# Nanobody swaps against a DUF5615 protein

The target is a DUF5615 domain-containing protein from Pseudomonadota.

Target sequence: MKFKLDENIGSLGKSVLEADGHDVMTVAEQKLSGSPDDLLYRVCRDEDRVLVTLDHDFGHVLRFPPEAVAGIVILESPGRLTPQAITARMTELAALLRVRPIDRELWIVEPGRVRIRERS

Starting nanobody: ELQLVESGGGLVQAGGSLTVSCAASGRTSSIEAMGWSRQAPGKERELVAVILSRDTVMYADTVKGRFTISRDNAKNTLYLQMNSLKPEDTAMYYCAASLPPEPELAYWGQGTQVTVSG

Here is the predicted structure of the unmutated complex.
């Protein structure tokens, strides 16, 4: 599948998805670091990519409909998201994707659980 | 060779509870993920719950807050606890499993029928 990773996920999170053969681009590689949320969403729509982000604002489905992109994944953790926590969330995401592909949905990946909001 | 056998289905009134079980045998130590899918007559199969090797769980939005997936590794048994059952939950419930290198839930049981009246 095709993914766009938020600048905060880093190269280790990119490597997790690439190990399973996914096409992964980062915000940094496309010189989109610091872009407004609306621009990043439009880029993901135009490229038909799943957005993977730490930013809960992308969970607002009226503002960022997941059905207009390939999907939206928000990584959560109680407290601070360390690089180790981000890698753990990305590992959990990759494991679920092997058995349940994302398709124009909103996924919330938190410790021990993935919540899925299907298209309305 | 991995074998999956479901049990515990039956007839239950709306608002009631039921637990279905799946006994796994064979190459169980290689299982990467297990899950429950359901299929109602005339409908597509729906994956309602998954449990990954590190006990990370996923639930379909249609069963959110009502169903709990769990497993007992000592017994090689997967469970689905279903609470607050609705007539819409009526379906054949299938246990499924993933073994590497297979990319999906490729191994399936025969299913157990859950019927919610009411």
């Amino acid at each position: 599948m095709k993914f766009k990773l938020d600048e905060n996920i880093g190269s280790l999170g990119k490597s997790v998805l690439e190990a399973d053969g996914h096409d992964v681009m980062t915000v940094a590689e496309q010189k989109l670091s610091g872009s407004p949320d609306d621009l990043l969403y439009r880029v993901c729509r135009d490229e038909d990519r799943v957005l993977v982000t730490l930013d809960h604002d992308f969970g607002h489905v009226l503002r960022f409909p997941p059905e207009a992109v390939a999907g939206i994944v928000i990584l959560e953790s109680p407290g601070r998201l360390t690089p180790q926590a981000i890698t753990a969330r990305m590992t959990e995401l990759a494991a679920l994707l092997r058995v349940r592909p994302i398709d124009r949905e909103l996924w919330i990946v938190e410790p021990g659980r993935v919540r899925i909001r299907e298209r309305s | 060779e991995l074998q999956l056998v479901e049990s515990g289905g039956g007839l239950v009134q709306a608002g009631g509870s039921l637990t279905v079980s799946c006994a796994a045998s064979g190459r169980t130590s290689s299982i990467e993920a297990m899950g429950w899918s359901r299929q109602a007559p005339g409908k597509e199969r729906e994956l309602v719950a998954v449990i990954l090797s590190r006990d990370t769980v996923m639930y379909a939005d249609t069963v959110k807050g009502r169903f709990t997936i769990s497993r007992d590794n000592a017994k090689n048994t997967l469970y689905l606890q279903m609470n607050s059952l609705k007539p819409e939950d009526t379906a054949m419930y299938y246990c499924a499993a993933s073994l590497p290198p297979e990319p999906e839930l490729a191994y399936w049981g025969q299913g157990t029928q859950v019927t919610v009246s009411g």

Every structure and effect on binding described here is computed, not measured.

## p.Met58Leu + p.Tyr59Ile

With the starting nanobody as the baseline, what do two branched side chains do in CDR2 (numbering each chain sequentially)?

Result: The modelled interface deteriorates sharply. Met58 rests against target Leu96, Val114 and Ile116, while Tyr59 only grazes the last two. The mutant has no reliable placement, and neither swap can be blamed alone.

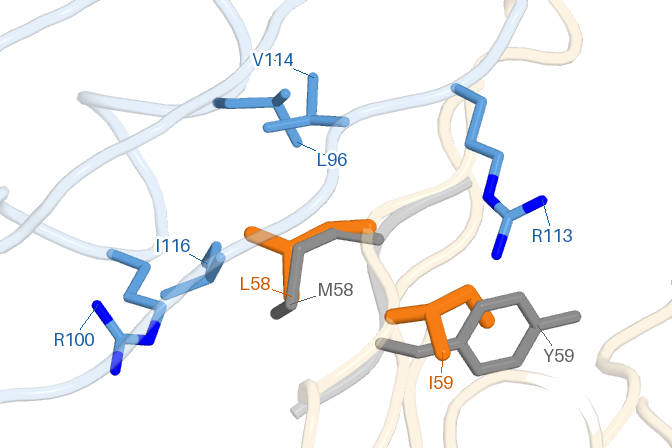
p.Met58Leu + p.Tyr59Ile, with old side chains gray, new ones orange, and target residues including Leu96, Val114 and Ile116 blue. The close-ups each come from a single predicted structure, whose polar contacts are dashed; some don't hold up in repeat predictions, and the text doesn't count them.

## p.Met58Phe

Can an aromatic ring replace this methionine?

Result: Predicted affinity falls steeply. The contacts with target Leu96, Val114 and Ile116 give way to an uncertain pose. Both side chains are hydrophobic, so this patch may need methionine's slim, flexible shape.

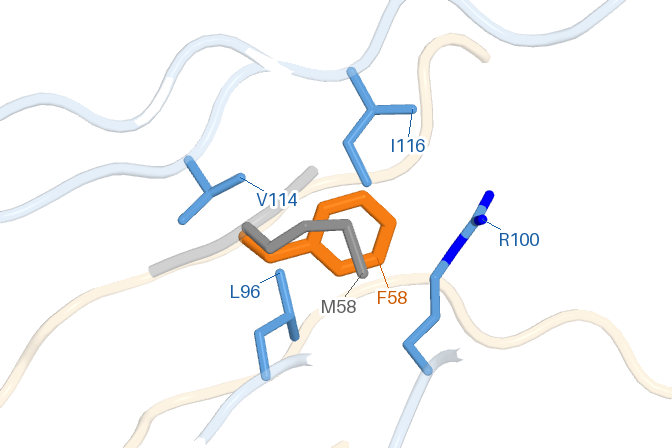
p.Met58Phe beside target Leu96, Val114 and Ile116.

## p.Val57Ala + p.Met58Gly

What if two adjacent CDR2 residues shrink?

Result: The mutant is far less likely to bind, by the model. Val57 touches target Arg113 and forms backbone hydrogen bonds with target Gly112 and Val114. Trimming it and removing Met58's side chain probably sacrifices packing, and no dependable pose emerges.

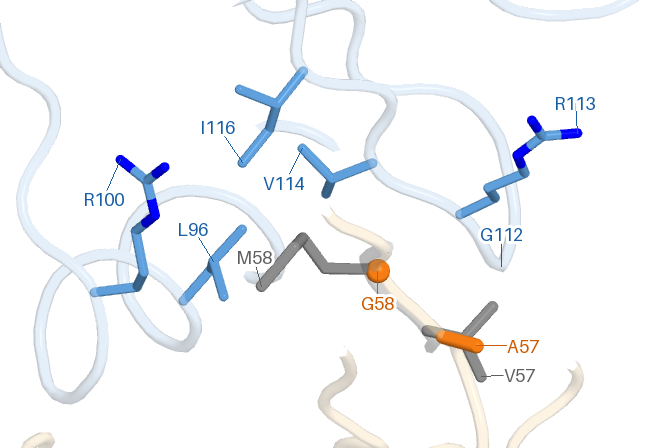
p.Val57Ala + p.Met58Gly overlaid on the baseline pose, near target Leu96, Arg113 and Val114.

## p.Thr56Ile + p.Val57Ala

How does the same alanine fare beside a new isoleucine?

Result: The pair is predicted to destabilize the complex severely. Thr56 hydrogen-bonds to target Glu92 and nestles against target Gly112 and Arg113. Isoleucine lacks threonine's hydroxyl, but the pose is unresolved and either swap could be responsible.

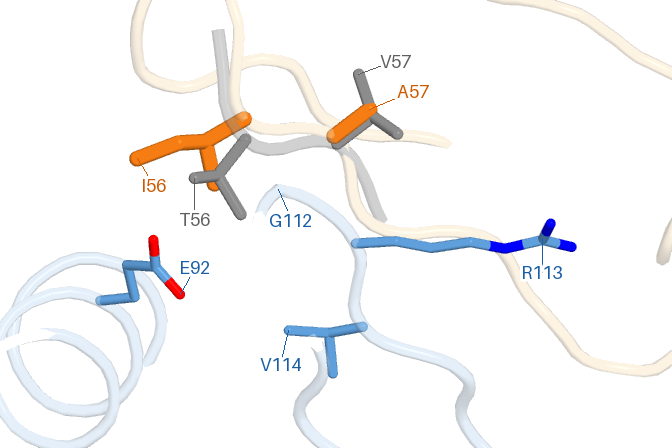
p.Thr56Ile + p.Val57Ala with target Glu92, Gly112, Arg113 and Val114.

## p.Ser98Gly

What happens when a CDR3 serine becomes glycine?

Result: The mutant is predicted to bind much worse. Binder Ser98 only brushes target Val99, so contacts do not explain why the placement becomes uncertain. Glycine may loosen the loop.

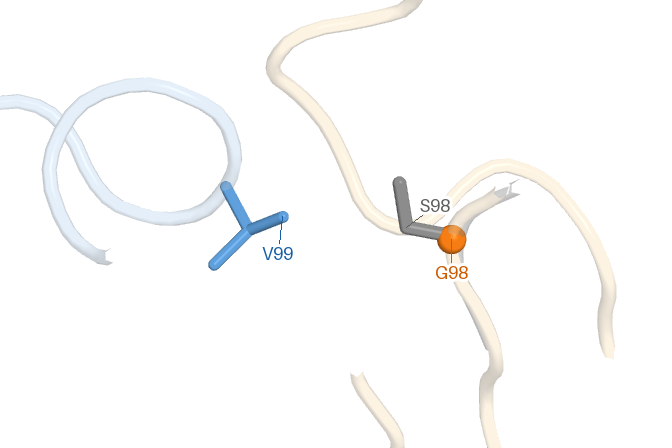
p.Ser98Gly overlaid on the baseline pose, beside target Val99.

## p.Val57Ile + p.Met58Ile

Do two isoleucines suit CDR2?

Result: The modelled interface deteriorates greatly. The original pair lies along target Gly112 to Val114, whereas the mutant finds no convincing position. Isoleucine's branching near the backbone may fit poorly at one or both sites.

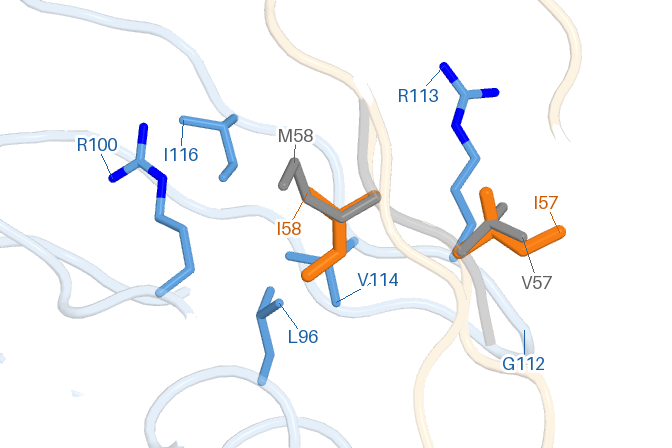
p.Val57Ile + p.Met58Ile overlaid on the baseline pose, near target Leu96, Gly112 and Val114.

## p.Val50Phe

What does a larger hydrophobic residue do at the start of CDR2?

Result: Predicted affinity falls sharply. Val50 leans on target Leu96, and the mutant cannot be placed with confidence. The ring may be too bulky for that space.

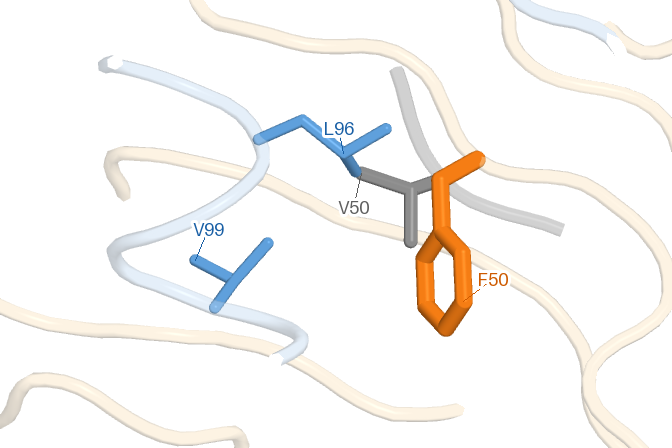
p.Val50Phe beside target Leu96 and Val99.

## p.Thr56Ser

Does removing one methyl group from CDR2 matter?

Result: Binding becomes far less likely, by the model. Serine keeps a hydroxyl that could bond to target Glu92, yet yields no trustworthy pose. Threonine's methyl probably supplies packing or orients the hydroxyl.

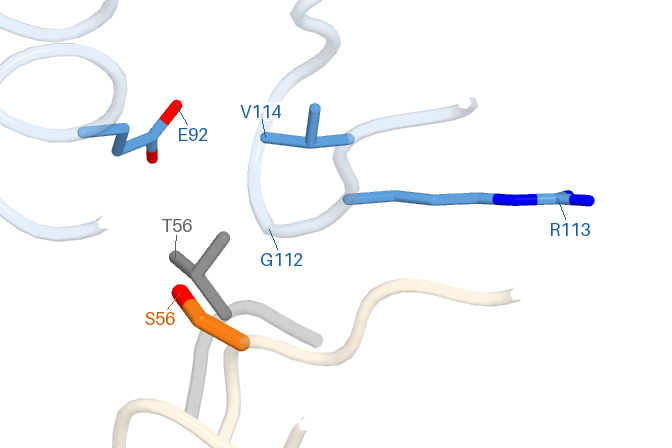
p.Thr56Ser with target Glu92, Gly112 and Arg113.

## p.Thr56Trp + p.Glu104Ser

What about tryptophan in CDR2 with serine in CDR3?

Result: The mutant is predicted to bind far worse. Its placement is uncertain. Tryptophan may crowd Thr56's niche by target Glu92 and Gly112, although losing Glu104, which skims target Arg98 and Val99, could also contribute.

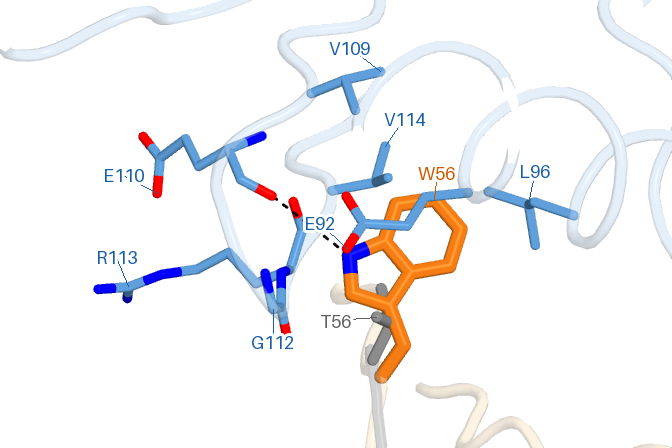
p.Thr56Trp among target Glu92, Leu96, Gly112 and Arg113.

## p.Leu52Arg

How does a positive charge fare in place of this CDR2 leucine?

Result: The swap is predicted to destabilize the complex greatly. Leu52 covers target Ala95 and Leu96, and arginine leaves the pose in doubt. This nonpolar helical patch probably accommodates a long, charged side chain poorly.

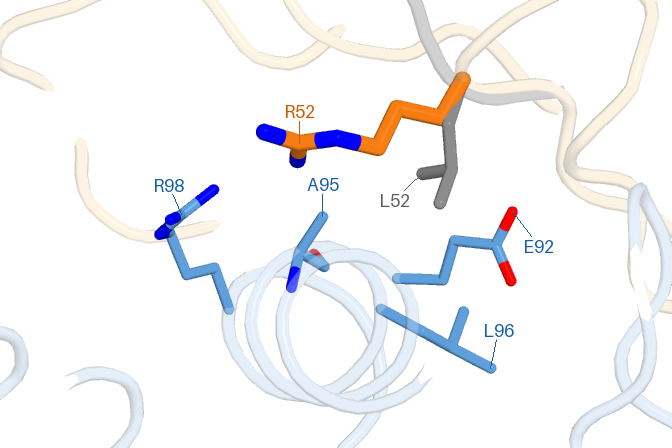
p.Leu52Arg overlaid on the baseline pose, near target Glu92, Ala95 and Leu96.

## p.Val57Tyr + p.Met58Tyr

Can CDR2 make use of two tyrosines?

Result: Predicted affinity falls a long way. No credible arrangement replaces the backbone pairing and the contacts around target Val114. Two rings may be too much for this close approach.

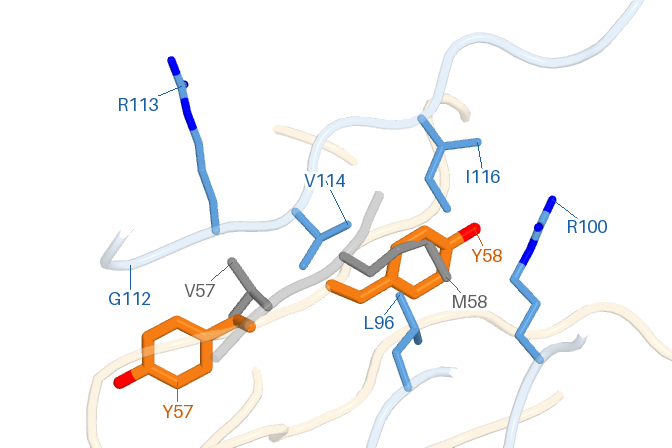
p.Val57Tyr + p.Met58Tyr with target Leu96, Arg113, Val114 and Ile116.

## p.Ala33Val

What if a CDR1 alanine grows into valine?

Result: The modelled interface improves, and this mutant becomes the baseline. Both residues touch target Val99, and valine may fill the space more fully. Elsewhere, binder Val50 gains target Val99, binder Leu52 trades target Leu96 for Glu92, and binder Val57 loses target Arg113. Binder Asp61 also nears the like-charged target Glu118, so not every shift looks favorable.

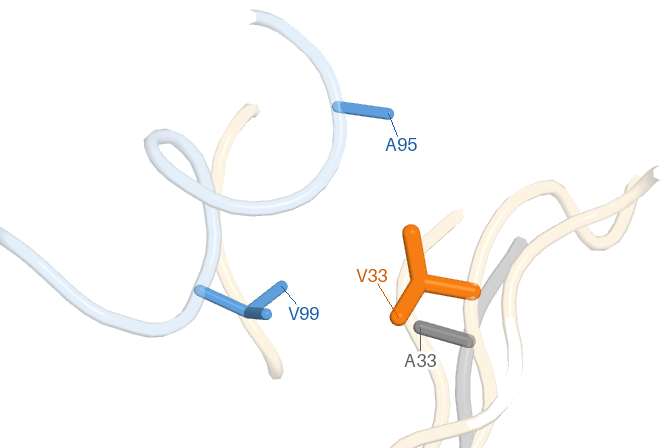
p.Ala33Val beside target Ala95 and Val99.

## p.Leu105Tyr

Does tyrosine suit this CDR3 position?

Result: The mutant is much less likely to bind than the new baseline, by the model. Leu105 sits against target Val99, while tyrosine gives no reliable pose. Its shape or hydroxyl may suit that spot poorly.

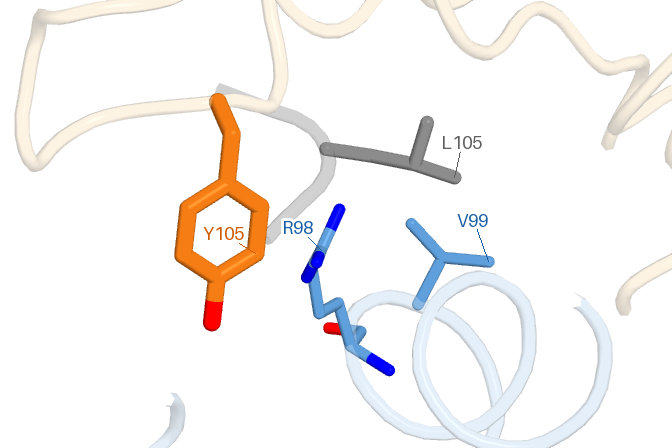
p.Leu105Tyr overlaid on the baseline pose, near target Arg98 and Val99.

## p.Leu52Trp

What does a large, uncharged ring do in place of the CDR2 leucine?

Result: The modelled interface deteriorates severely. Leu52 meets target Glu92 and Ala95 in this baseline, and the mutant's position is unresolved. Together with the arginine outcome, this suggests limited room.

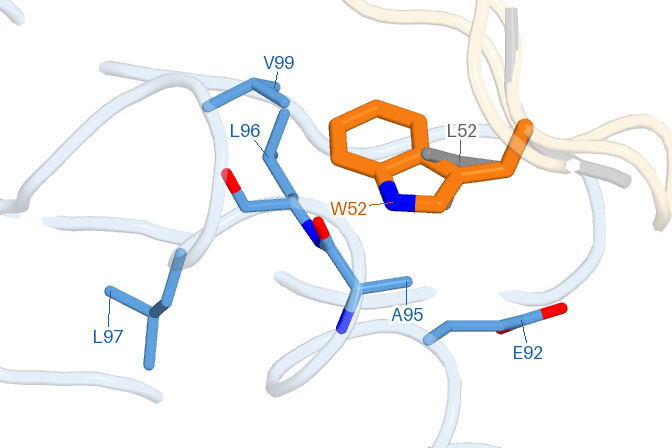
p.Leu52Trp overlaid on the baseline pose, near target Glu92, Ala95 and Leu96.

## p.Glu32Arg + p.Thr56Asn

What follows a charge reversal in CDR1 combined with an amide in CDR2?

Result: Predicted affinity falls heavily. Glu32 forms a salt bridge with target Arg98, which arginine would likely repel, and asparagine may not reproduce Thr56's bond to target Glu92. The pose is uncertain, and the two effects cannot be separated.

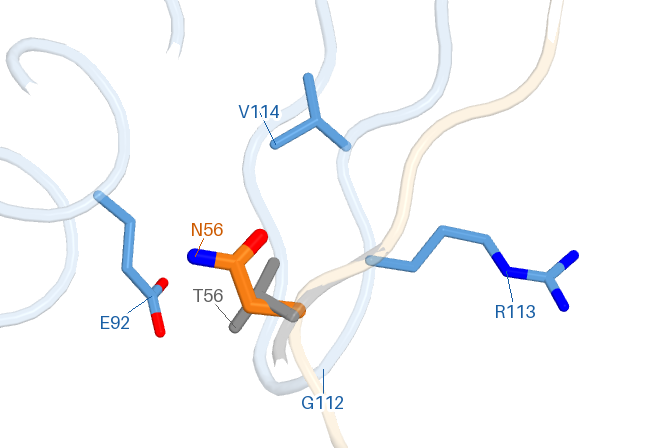
p.Thr56Asn overlaid on the baseline pose, near target Glu92, Gly112 and Arg113.

## p.Glu104Asp + p.Leu105Trp

How does CDR3 respond to a shorter acid beside a tryptophan?

Result: The pair is predicted to stabilize the complex, and both swaps join the baseline. Where Glu104 made only glancing contact, Asp104 forms a backbone-to-backbone hydrogen bond with target Arg98. Trp105 keeps leucine's contact with target Val99, perhaps covering it more broadly. Binder Met58 gains packing against target Val114, while binder Val50 loses target Val99. Neither swap earns the credit alone.

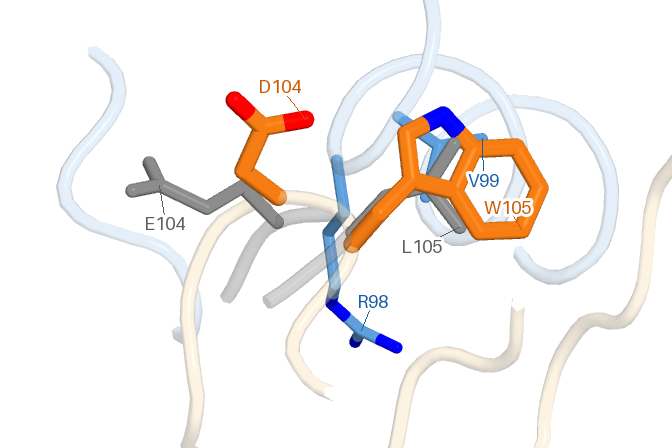
p.Glu104Asp + p.Leu105Trp beside target Arg98 and Val99.

## p.Met58His

Can a polar ring serve in place of the CDR2 methionine?

Result: The mutant is predicted to bind far worse. The nanobody adopts a different pose, in which residue 58 leaves target Leu96, Val114 and Ile116, touches target Val16 and Thr91, and hydrogen-bonds to target Asp20. Histidine probably suits the original hydrophobic patch poorly.

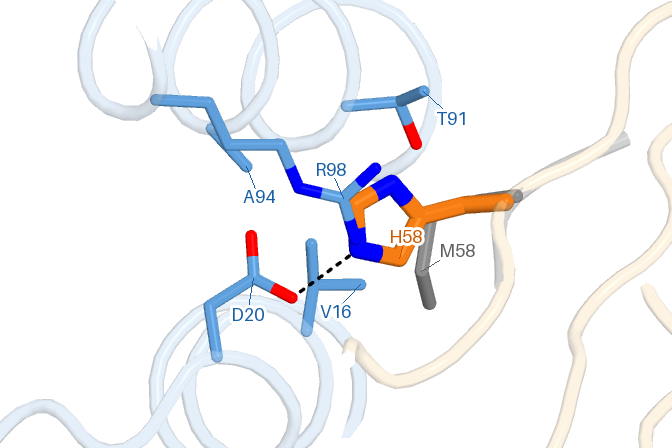
p.Met58His near target Val16, Asp20 and Thr91, with the baseline nanobody overlaid on the new pose.

## p.Val33Ala + p.Asp55Gly

What if CDR1 regains its alanine while a CDR2 aspartate becomes glycine?

Result: Predicted affinity rises, and both swaps enter the baseline. Val33 touches target Ala95 and Val99, whereas Ala33 keeps only Val99. Binder residue 55 grazes target Gly112 before and after. Binder Val57 regains target Arg113, and binder Met58 loses target Val114. These contacts do not explain the gain. Glycine may ease the CDR2 turn, but it is not tested alone.

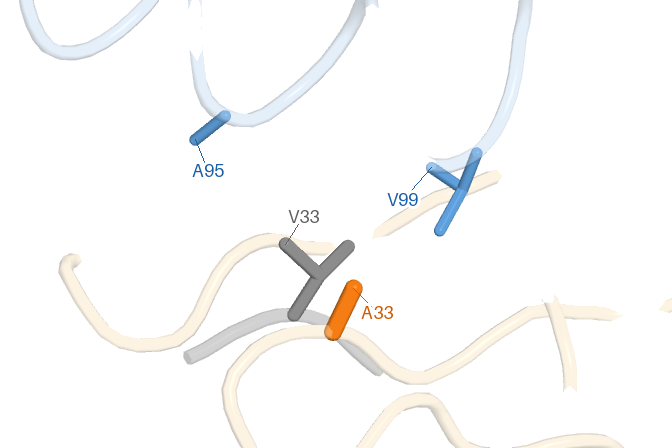
p.Val33Ala beside target Ala95 and Val99.

## p.Val57Ala

What does this CDR2 swap do on its own?

Result: The modelled interface deteriorates sharply. Ala57 keeps the backbone bonds to target Gly112 and Val114 but loses target Arg113, and binder Asp61 loses its hydrogen bonds with target Glu118. Binder Glu32 and Met58 gain contacts with target Ala95 and Val114, respectively. Because p.Ala33Val also loses the Arg113 contact, that loss alone is unlikely to explain the drop.

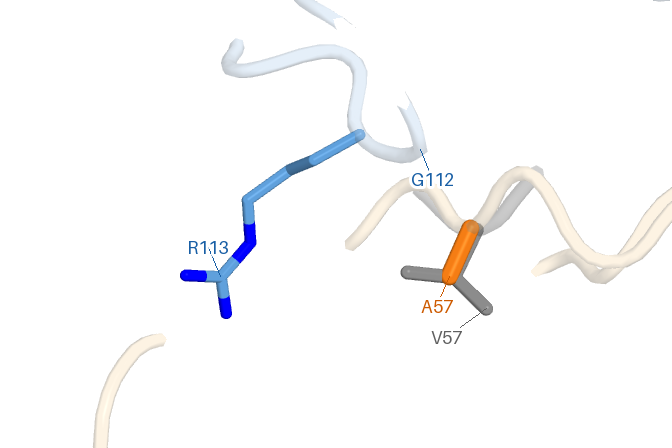
p.Val57Ala beside target Gly112 and Arg113.

## p.Asp55Gly + p.Glu104Asp + p.Leu105Trp

The best design overall carries these three swaps, with position 33 back at alanine. It is predicted to bind far better than the start, and its interface is modelled with confidence.

Final nanobody: ELQLVESGGGLVQAGGSLTVSCAASGRTSSIEAMGWSRQAPGKERELVAVILSRGTVMYADTVKGRFTISRDNAKNTLYLQMNSLKPEDTAMYYCAASLPPEPDWAYWGQGTQVTVSG

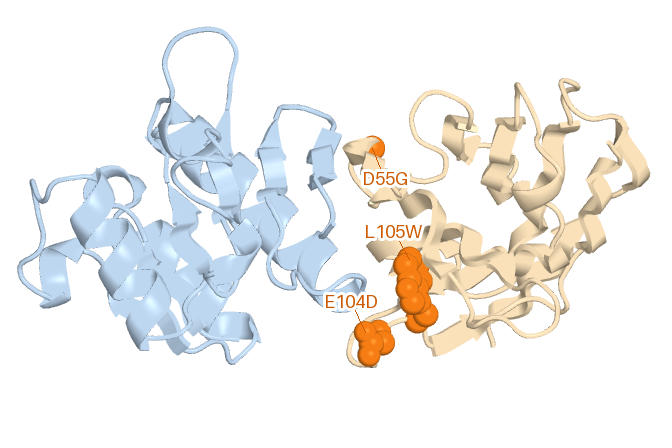
The final complex, with the target pale blue, the nanobody pale orange, and side chains that differ from the start as orange spheres.

## What this target wants from a binder

The predictions favor a CDR2 that pairs its backbone with target Gly112 and Val114 and carries modestly sized side chains. Binder position 56 prefers threonine, whose hydroxyl can reach target Glu92, and position 57 prefers valine over alanine. Position 58 does best with flexible methionine against target Leu96 and Ile116, while aliphatic Val50 and Leu52 cover the target helix around Leu96.

Around that core, the favored design pairs acidic binder Glu32 with target Arg98 and sets a small nonpolar residue 33 and Trp105 against target Val99. Trp105 also hydrogen-bonds to that valine's backbone. In the binder framework, Leu47 meets target Arg100 and Asp61 hydrogen-bonds with target Glu118 despite their like charges. Binder Asp104 with Trp105, and Gly55 with Ala33, are supported only as pairs.

The predictions argue against bulky residues at binder positions 50 and 52, glycine at 98, tyrosine at 105, and every tested replacement at 56 to 58, though several of those appear only alongside another swap.